# Side-chain substitutions in a minibinder against a LuxR-family regulator

The target is a bacterial regulatory protein of the LuxR family, or possibly one domain of it.

Target sequence: MLTDQQAAILPEYGNKRTTPISNAYSVLTKRSIFSKRETEILFWMAEGLTSKEIALKLYVSEHTIINHRKNMQEKSGVPNAVALVSYAIRNGFI

Starting minibinder sequence: SDYYKDFFKVMYRRFRRKLPPKLFRRFKDILDLFENNDINDPKIKKLIVKKIKRFKKLIKSAQKKGDKLSPKVAKRAKRFMGFLEDDLFNN

This is the structural model for those sequences.
């Protein structure tokens, strides 16, 4: 979701019909801080799949999924997978 | 803890009217334990695991008795319990 920070960065925001910075910002906030792959993993976590089950679904090793989860947890500042999914929901990433 | 509230709110909405009342109360008790306690405490982990095992047995019993519990809802509830259990022991 867009924050008040976006409004501060775009002083002409909403002032005219065409706002080049507004369009660029929309592209920059798409999928937010998570990549396409990370968002896909988050979706399955929210459905209740374990790392092993997600790995099978995506045709990768369980270790690969665990590493993605750890990276996302670090990026988000949260302590575990349940908190990670909650963070993603809170911020509209899924 | 506030860490879990948004995910659990979604789970409450998903299951509130889909699980028989007795099963939903047990579901809620598990999430309350997870939310209101230190889940790194081995004592709390053991308690949550015991309640999850009981919940799964109650789902199986409800399915055998022909209670109002769709196979799809039963599968999703059990899957989510597996996710919680996995998270307690595997980071």
């Amino acid at each position: 979701m867009l924050t008040d920070q976006q409004a501060a960065i775009l002083p002409e925001y909403g002032n005219k019909r065409t706002t080049p910075i507004s369009n660029a910002y929309s592209v920059l906030t798409k999928r937010s801080i998570f990549s396409k792959r990370e968002t896909e993993i988050l979706f399955w976590m929210a459905e209740g799949l374990t790392s092993k089950e997600i790995a099978l679904k995506l045709y990768v090793s369980e270790h690969t999924i665990i590493n993605h989860r750890k990276n996302m947890q670090e990026k988000s500042g949260v302590p575990n997978a349940v908190a990670l999914v909650s963070y993603a929901i809170r911020n509209g990433f899924i | 803890s506030d860490y879990y509230k948004d995910f659990f709110k979604v789970m409450y909405r998903r299951f509130r009217r889909k699980l028989p009342p007795k099963l939903f109360r047990r579901f809620k008790d598990i999430l309350d334990l997870f939310e209101n306690n230190d889940i790194n405490d081995p004592k709390i982990k053991k308690l949550i695991v015991k309640k999850i095992k009981r919940f799964k047995k109650l789902i199986k019993s409800a399915q055998k008795k022909g209670d109002k519990l769709s196979p799809k809802v039963a599968k999703r509830a059990k899957r989510f319990m597996g996710f919680l259990e996995d998270d307690l022991f595997n980071n």

All structures and binding outcomes described here are computed predictions, and none has been measured experimentally.

## Helix 4 and the target loop around Gly48

The first mutant, R79V, has a far lower predicted affinity than its parent, the starting design. Arg79, on binder helix 4, lies against Gly48 and Leu49 in a target loop, whereas the valine mutant cannot be placed reliably on the target. A short, β-branched side chain may both fall short of the loop and destabilize the helix. The substitution is discarded.

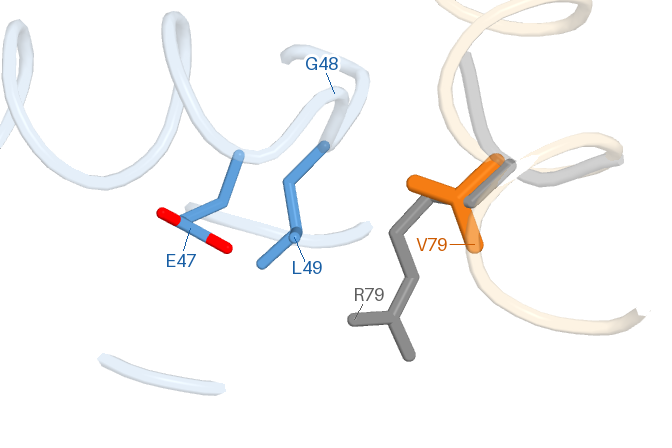
R79V, with the mutant laid onto the parent's pose, showing the old side chain in gray, the new one in orange, and target Glu47, Gly48 and Leu49 in blue. The close-ups each come from a single predicted structure, whose polar contacts are dashed; the discussion ignores those that don't recur across predictions.

Following F83I, the binder is expected to hold the target far less tightly. Binder Phe83 rests against target Met45, Gly48, Ala81 and Val82, bridging separate stretches of the target chain. With isoleucine, no dependable binding mode emerges. Hydrophobicity alone seems insufficient where a broad ring spans the site, and Phe83 stays.

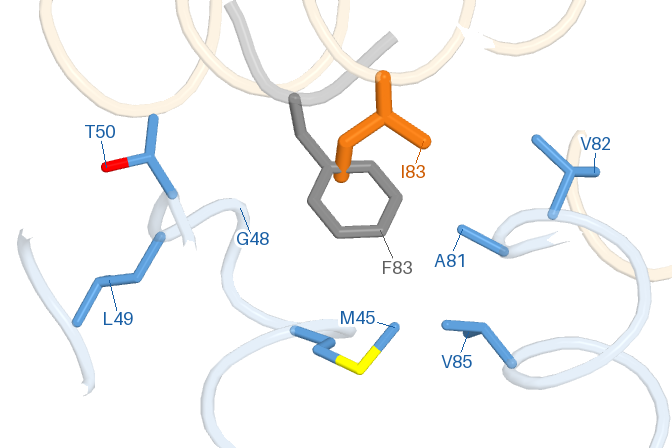
F83I among target Met45, Gly48, Ala81, Val82 and their neighbours.

D86E greatly improves predicted binding. Binder Asp86 contacts target Thr50 and forms a salt bridge with target Arg69. Glutamate keeps these interactions and also reaches target Ser51, hydrogen bonding to its backbone and side chain. Elsewhere, binder Arg14 gains a hydrogen bond to the backbone of target Ala46, and binder Arg79 gains a salt bridge with target Glu53, while binder Val10 loses contact with target Ile89.

The extra methylene plausibly lets the carboxylate satisfy more polar partners, outweighing its new proximity to the like charge of target Glu62. This mutant becomes the parent.

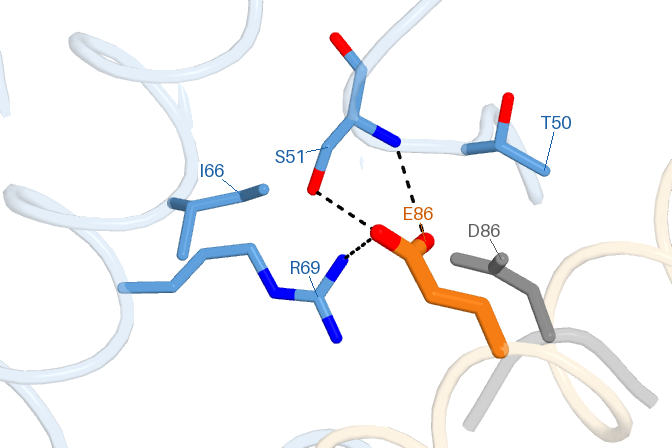
D86E beside target Thr50, Ser51, Ile66 and Arg69.

## The target helix around Ser86 and the interface rim

Once D6L is introduced, the modelled interaction weakens sharply. Asp6, on binder helix 1, lies against target Ser86, Ile89 and Arg90, with a backbone hydrogen bond to Ser86 and a salt bridge to Arg90. Leucine preserves the packing but neither polar interaction. Nearby contacts also rearrange: binder Tyr3 trades target Pro79 for Tyr87, and binder Phe7 leaves target Ile89. This polar patch appears to suit a small acid better than a hydrocarbon, and Asp6 is kept.

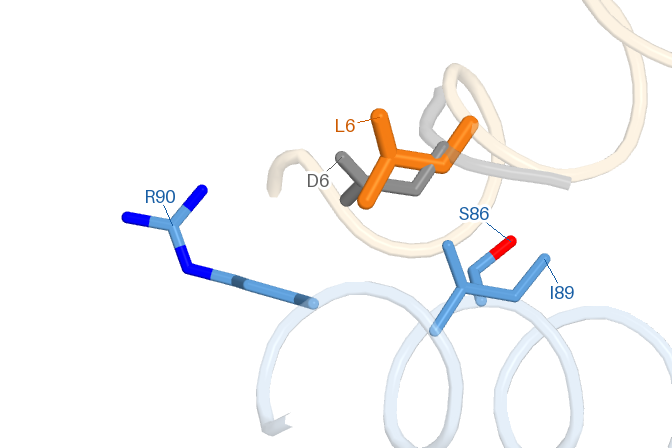
D6L against target Ser86, Ile89 and Arg90.

For F80T, computed affinity is greatly diminished relative to the parent. Binder residue 80 only grazes target Gly48 in either form, but in the mutant, binder Phe7 loses its contacts with target Ala46 and Ile89. The large ring may therefore act indirectly, supporting the binder's helices in their binding arrangement. The parent retains Phe80.

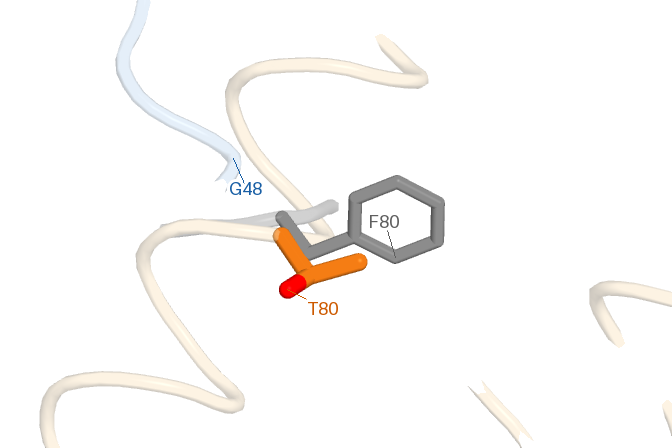
F80T near target Gly48.

Following N91G, the binder is predicted to bind about as tightly as the parent. Its C-terminal Asn91 lies against target Asn80, while glycine instead makes a backbone hydrogen bond with target Gln73. The chain end seems able to exchange one peripheral contact for another at little cost. The substitution is not carried forward.

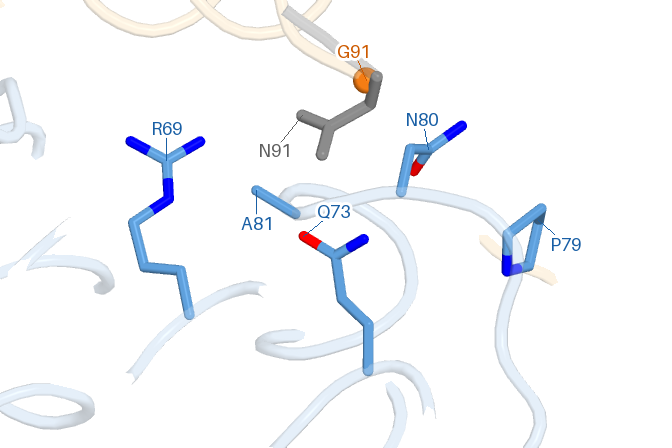
N91G with target Arg69, Gln73, Pro79, Asn80 and Ala81.

## The target segment from Pro79 to Ala83

D87L severely weakens predicted binding. Binder Asp87 sits against target Asn80, Ala81 and Val82 and hydrogen bonds to the backbone of Ala81 and Val82. These residues begin a target helix, where exposed amide groups are natural partners for a carboxylate. Leucine contacts the same residues but cannot accept the bonds, and binder Phe34 also parts from target Val82. Covering the amides without satisfying them probably explains the penalty. Asp87 remains.

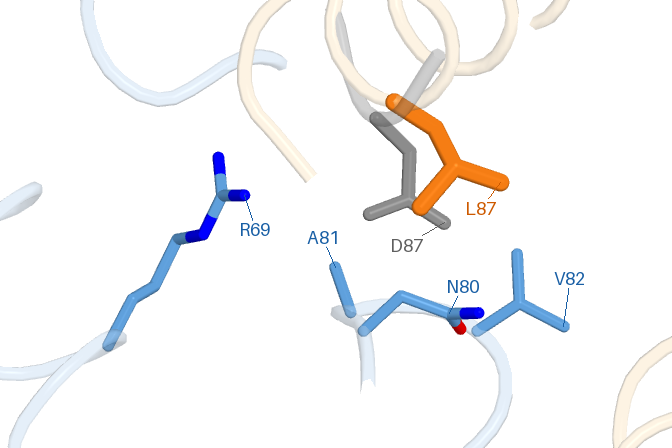
D87L beside target Arg69, Asn80, Ala81 and Val82.

Once Y3F is introduced, the computed interaction persists essentially unaltered. Like binder Tyr3, phenylalanine lies against target Pro79 and Ala83 and makes a backbone hydrogen bond to target Ser86. The tyrosine hydroxyl thus appears to contribute little, and the parent is left unchanged.

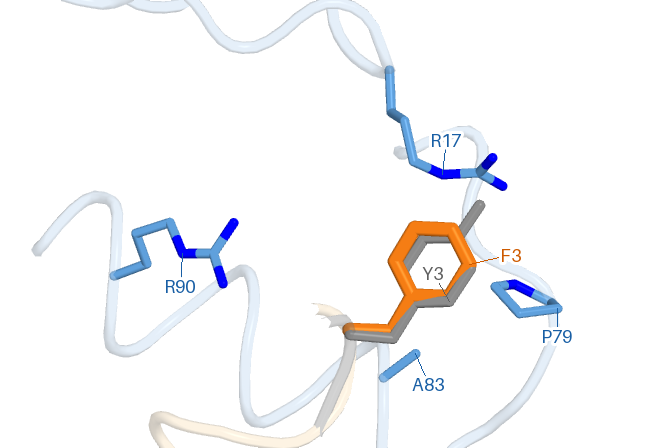
Y3F with target Arg17, Pro79, Ala83 and Arg90.

With Y4Q, predicted affinity falls far below that of the parent. Binder Tyr4 hydrogen bonds to target Asn80 and covers Asn80, Val82 and Ala83. Glutamine still bonds to Asn80, but its packing is confined to Val82. The binder also shifts on the target, its Tyr3 moving from target Pro79 to Val78, Ser86 and Tyr87. Since the bond to Asn80 survives, the ring's broad surface is probably what holds helix 1 in register. Tyr4 is retained.

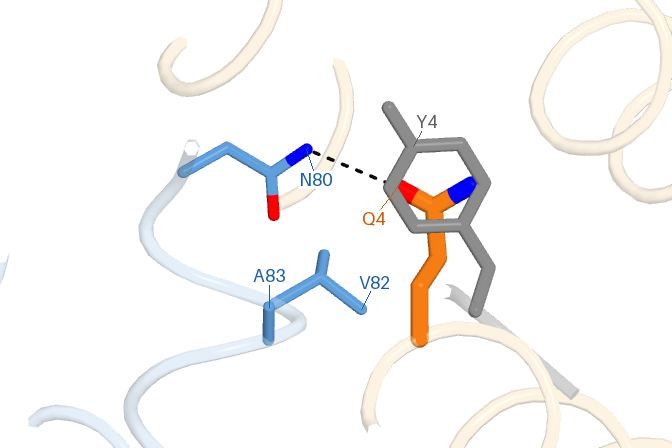
Y4Q, with the parent laid onto the new pose, beside target Asn80, Val82 and Ala83.

## The acidic edge at target Glu47 and Glu53

Following R14E, the binder is expected to bind less tightly. Binder Arg14 forms a salt bridge with target Glu47 and donates a hydrogen bond to the backbone of target Ala46. Glutamate does neither and merely brushes target Met1, and the salt bridge between binder Arg79 and target Glu53 disappears too. A negative charge seems poorly matched to this acidic edge, and the substitution is dropped.

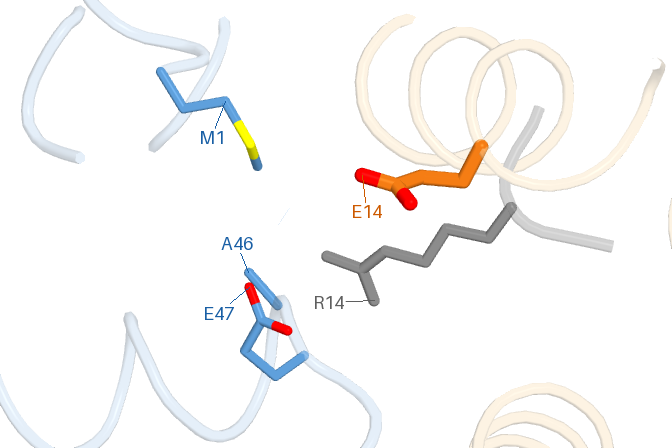
R14E with target Met1, Ala46 and Glu47.

R79F strongly weakens modelled binding. In the parent, Arg79 runs along target Gly48, Leu49 and Glu53 and pairs with the charge of Glu53. Phenylalanine still meets Leu49 and Glu53, but loses the Gly48 contact and the salt bridge. Binder Phe80 gains a main-chain hydrogen bond with target Gly48, while binder Asp6 loses its bond to target Ser86 and binder Phe7 leaves target Ile89. Together with R79V, this suggests that neither a small nor a large hydrophobic residue replaces a long, flexible cation here. Arg79 stays.

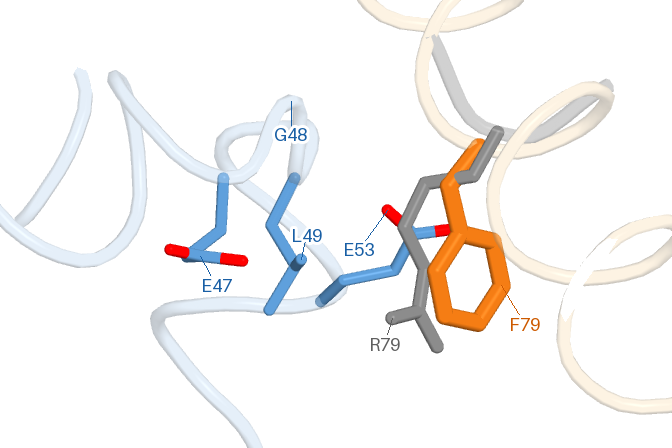
R79F along target Glu47, Gly48, Leu49 and Glu53.

## The nonpolar surface around target Pro79 and Val82

Once Y3M is introduced, the predicted interaction strengthens. Binder Met3 keeps the tyrosine's contacts with target Pro79 and Ala83 and its backbone hydrogen bond to target Ser86, while binder Asp2 loses a backbone hydrogen bond to target Arg90. These contacts do not explain the gain, although flexible methionine may fit the surface more closely than either aromatic ring. This mutant, carrying D86E and Y3M, becomes the parent.

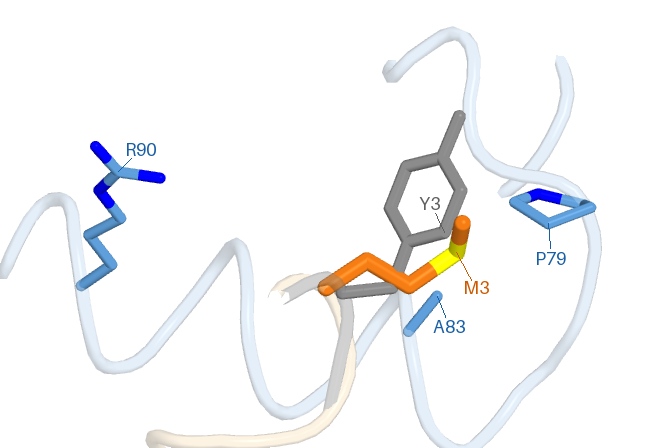
Y3M beside target Pro79, Ala83 and Arg90.

For F8H, computed affinity is lower than that of the new parent. Binder Phe8 rests on target Val82, which histidine scarcely reaches. Binder Phe34 and Asp87 also lose their packing against that valine, and binder Asp6 loses its backbone bond to target Ser86. The smaller, more polar ring probably loosens the cluster enclosing Val82, and Phe8 is kept.

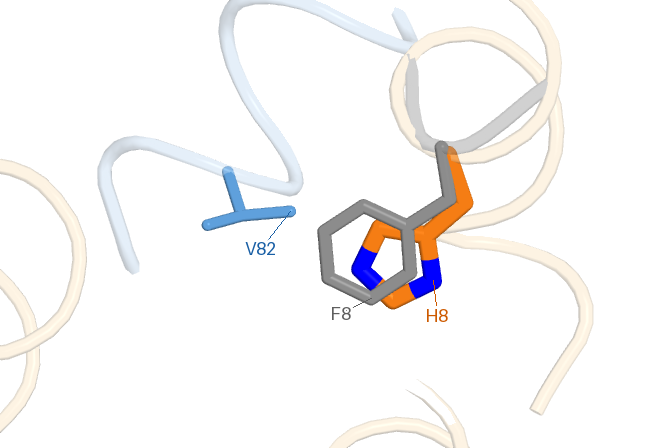
F8H next to target Val82.

Following F83I, now in the background of D86E and Y3M, the binder is again predicted to bind far less tightly. The contacts of binder Phe83 with target Met45, Gly48, Ala81 and Val82 give way to a complex too uncertain to interpret. Gains elsewhere apparently cannot compensate for losing this ring, which the parent retains.

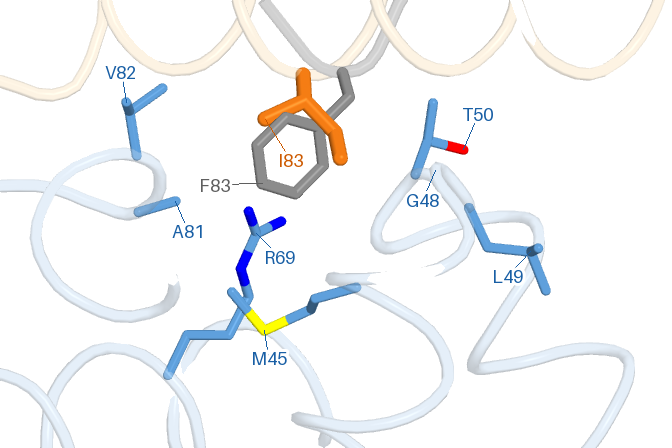
F83I with target Met45, Gly48, Arg69, Ala81, Val82 and nearby residues.

L84N greatly weakens predicted binding. Binder Leu84 makes only glancing contact with target Val82, yet the asparagine mutant has no trustworthy placement on the target. So slight a contact does not account for the result. Leucine may instead stabilize the binder's core and helix 4, a role ill suited to a polar residue of low helix propensity. The substitution is discarded.

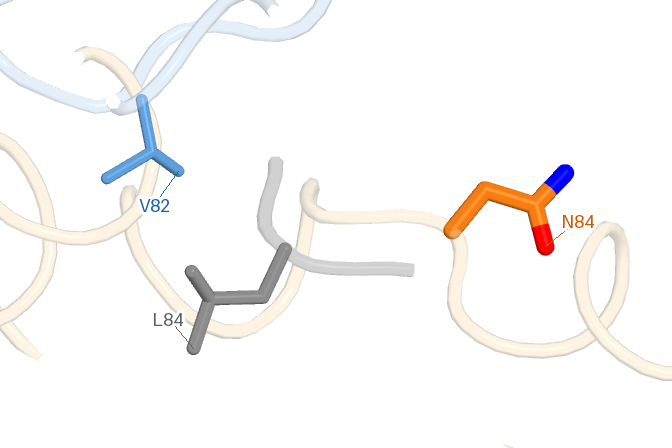
L84N, with the mutant laid onto the parent's pose, near target Val82.

Once I39V is introduced, the modelled interaction remains much as it was. Either side chain, in this binder loop, only skims target Asn80, so the missing carbon seems dispensable. The backbone hydrogen bond from binder Asp2 to target Arg90 returns without evident benefit, and the parent keeps Ile39.

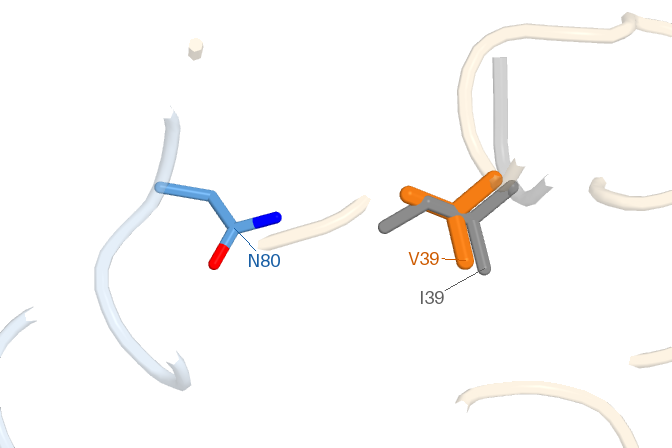
I39V near target Asn80.

## The interface as a whole

The best design combines Y3M and D86E. Its interface is modelled with confidence, and it is predicted to bind far better than the starting design.

Its sequence: SDMYKDFFKVMYRRFRRKLPPKLFRRFKDILDLFENNDINDPKIKKLIVKKIKRFKKLIKSAQKKGDKLSPKVAKRAKRFMGFLEEDLFNN

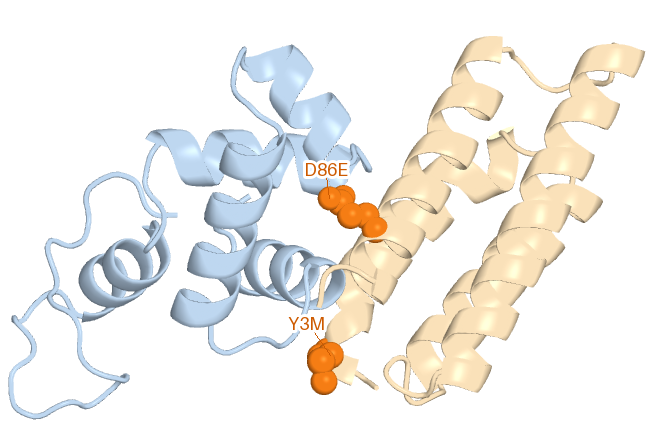
The whole final complex, with the target in pale blue, the binder in pale orange, and the side chains changed by Y3M and D86E as orange spheres.

The predictions favor a binder that surrounds target Val82 with aromatic side chains. Binder Tyr4, Phe8 and Phe83 each outperform the replacement tried, and binder Phe7 and Phe34 join the same cluster, although neither is tested by substitution. At binder position 3, methionine is preferred to tyrosine or phenylalanine against target Pro79 and Ala83.

Around this nonpolar centre, the predictions favor polar groups of suitable charge and reach. The binder is best served by Asp87 at the backbone of target Ala81 and Val82, by glutamate rather than aspartate at position 86 to span target Ser51 and Arg69, and by Asp6 beside target Ser86 and Arg90. Binder Arg14 and Arg79 complement target Glu47 and Glu53, respectively.

The changes to avoid in the binder, on this computed evidence, are hydrophobic replacements at positions 6, 79 and 87, charge reversal at 14, and smaller polar residues in place of Phe80 or Leu84, which seem to support the interface from behind. Binder loop positions 39 and 91 tolerate the substitutions tried but offer no predicted gain.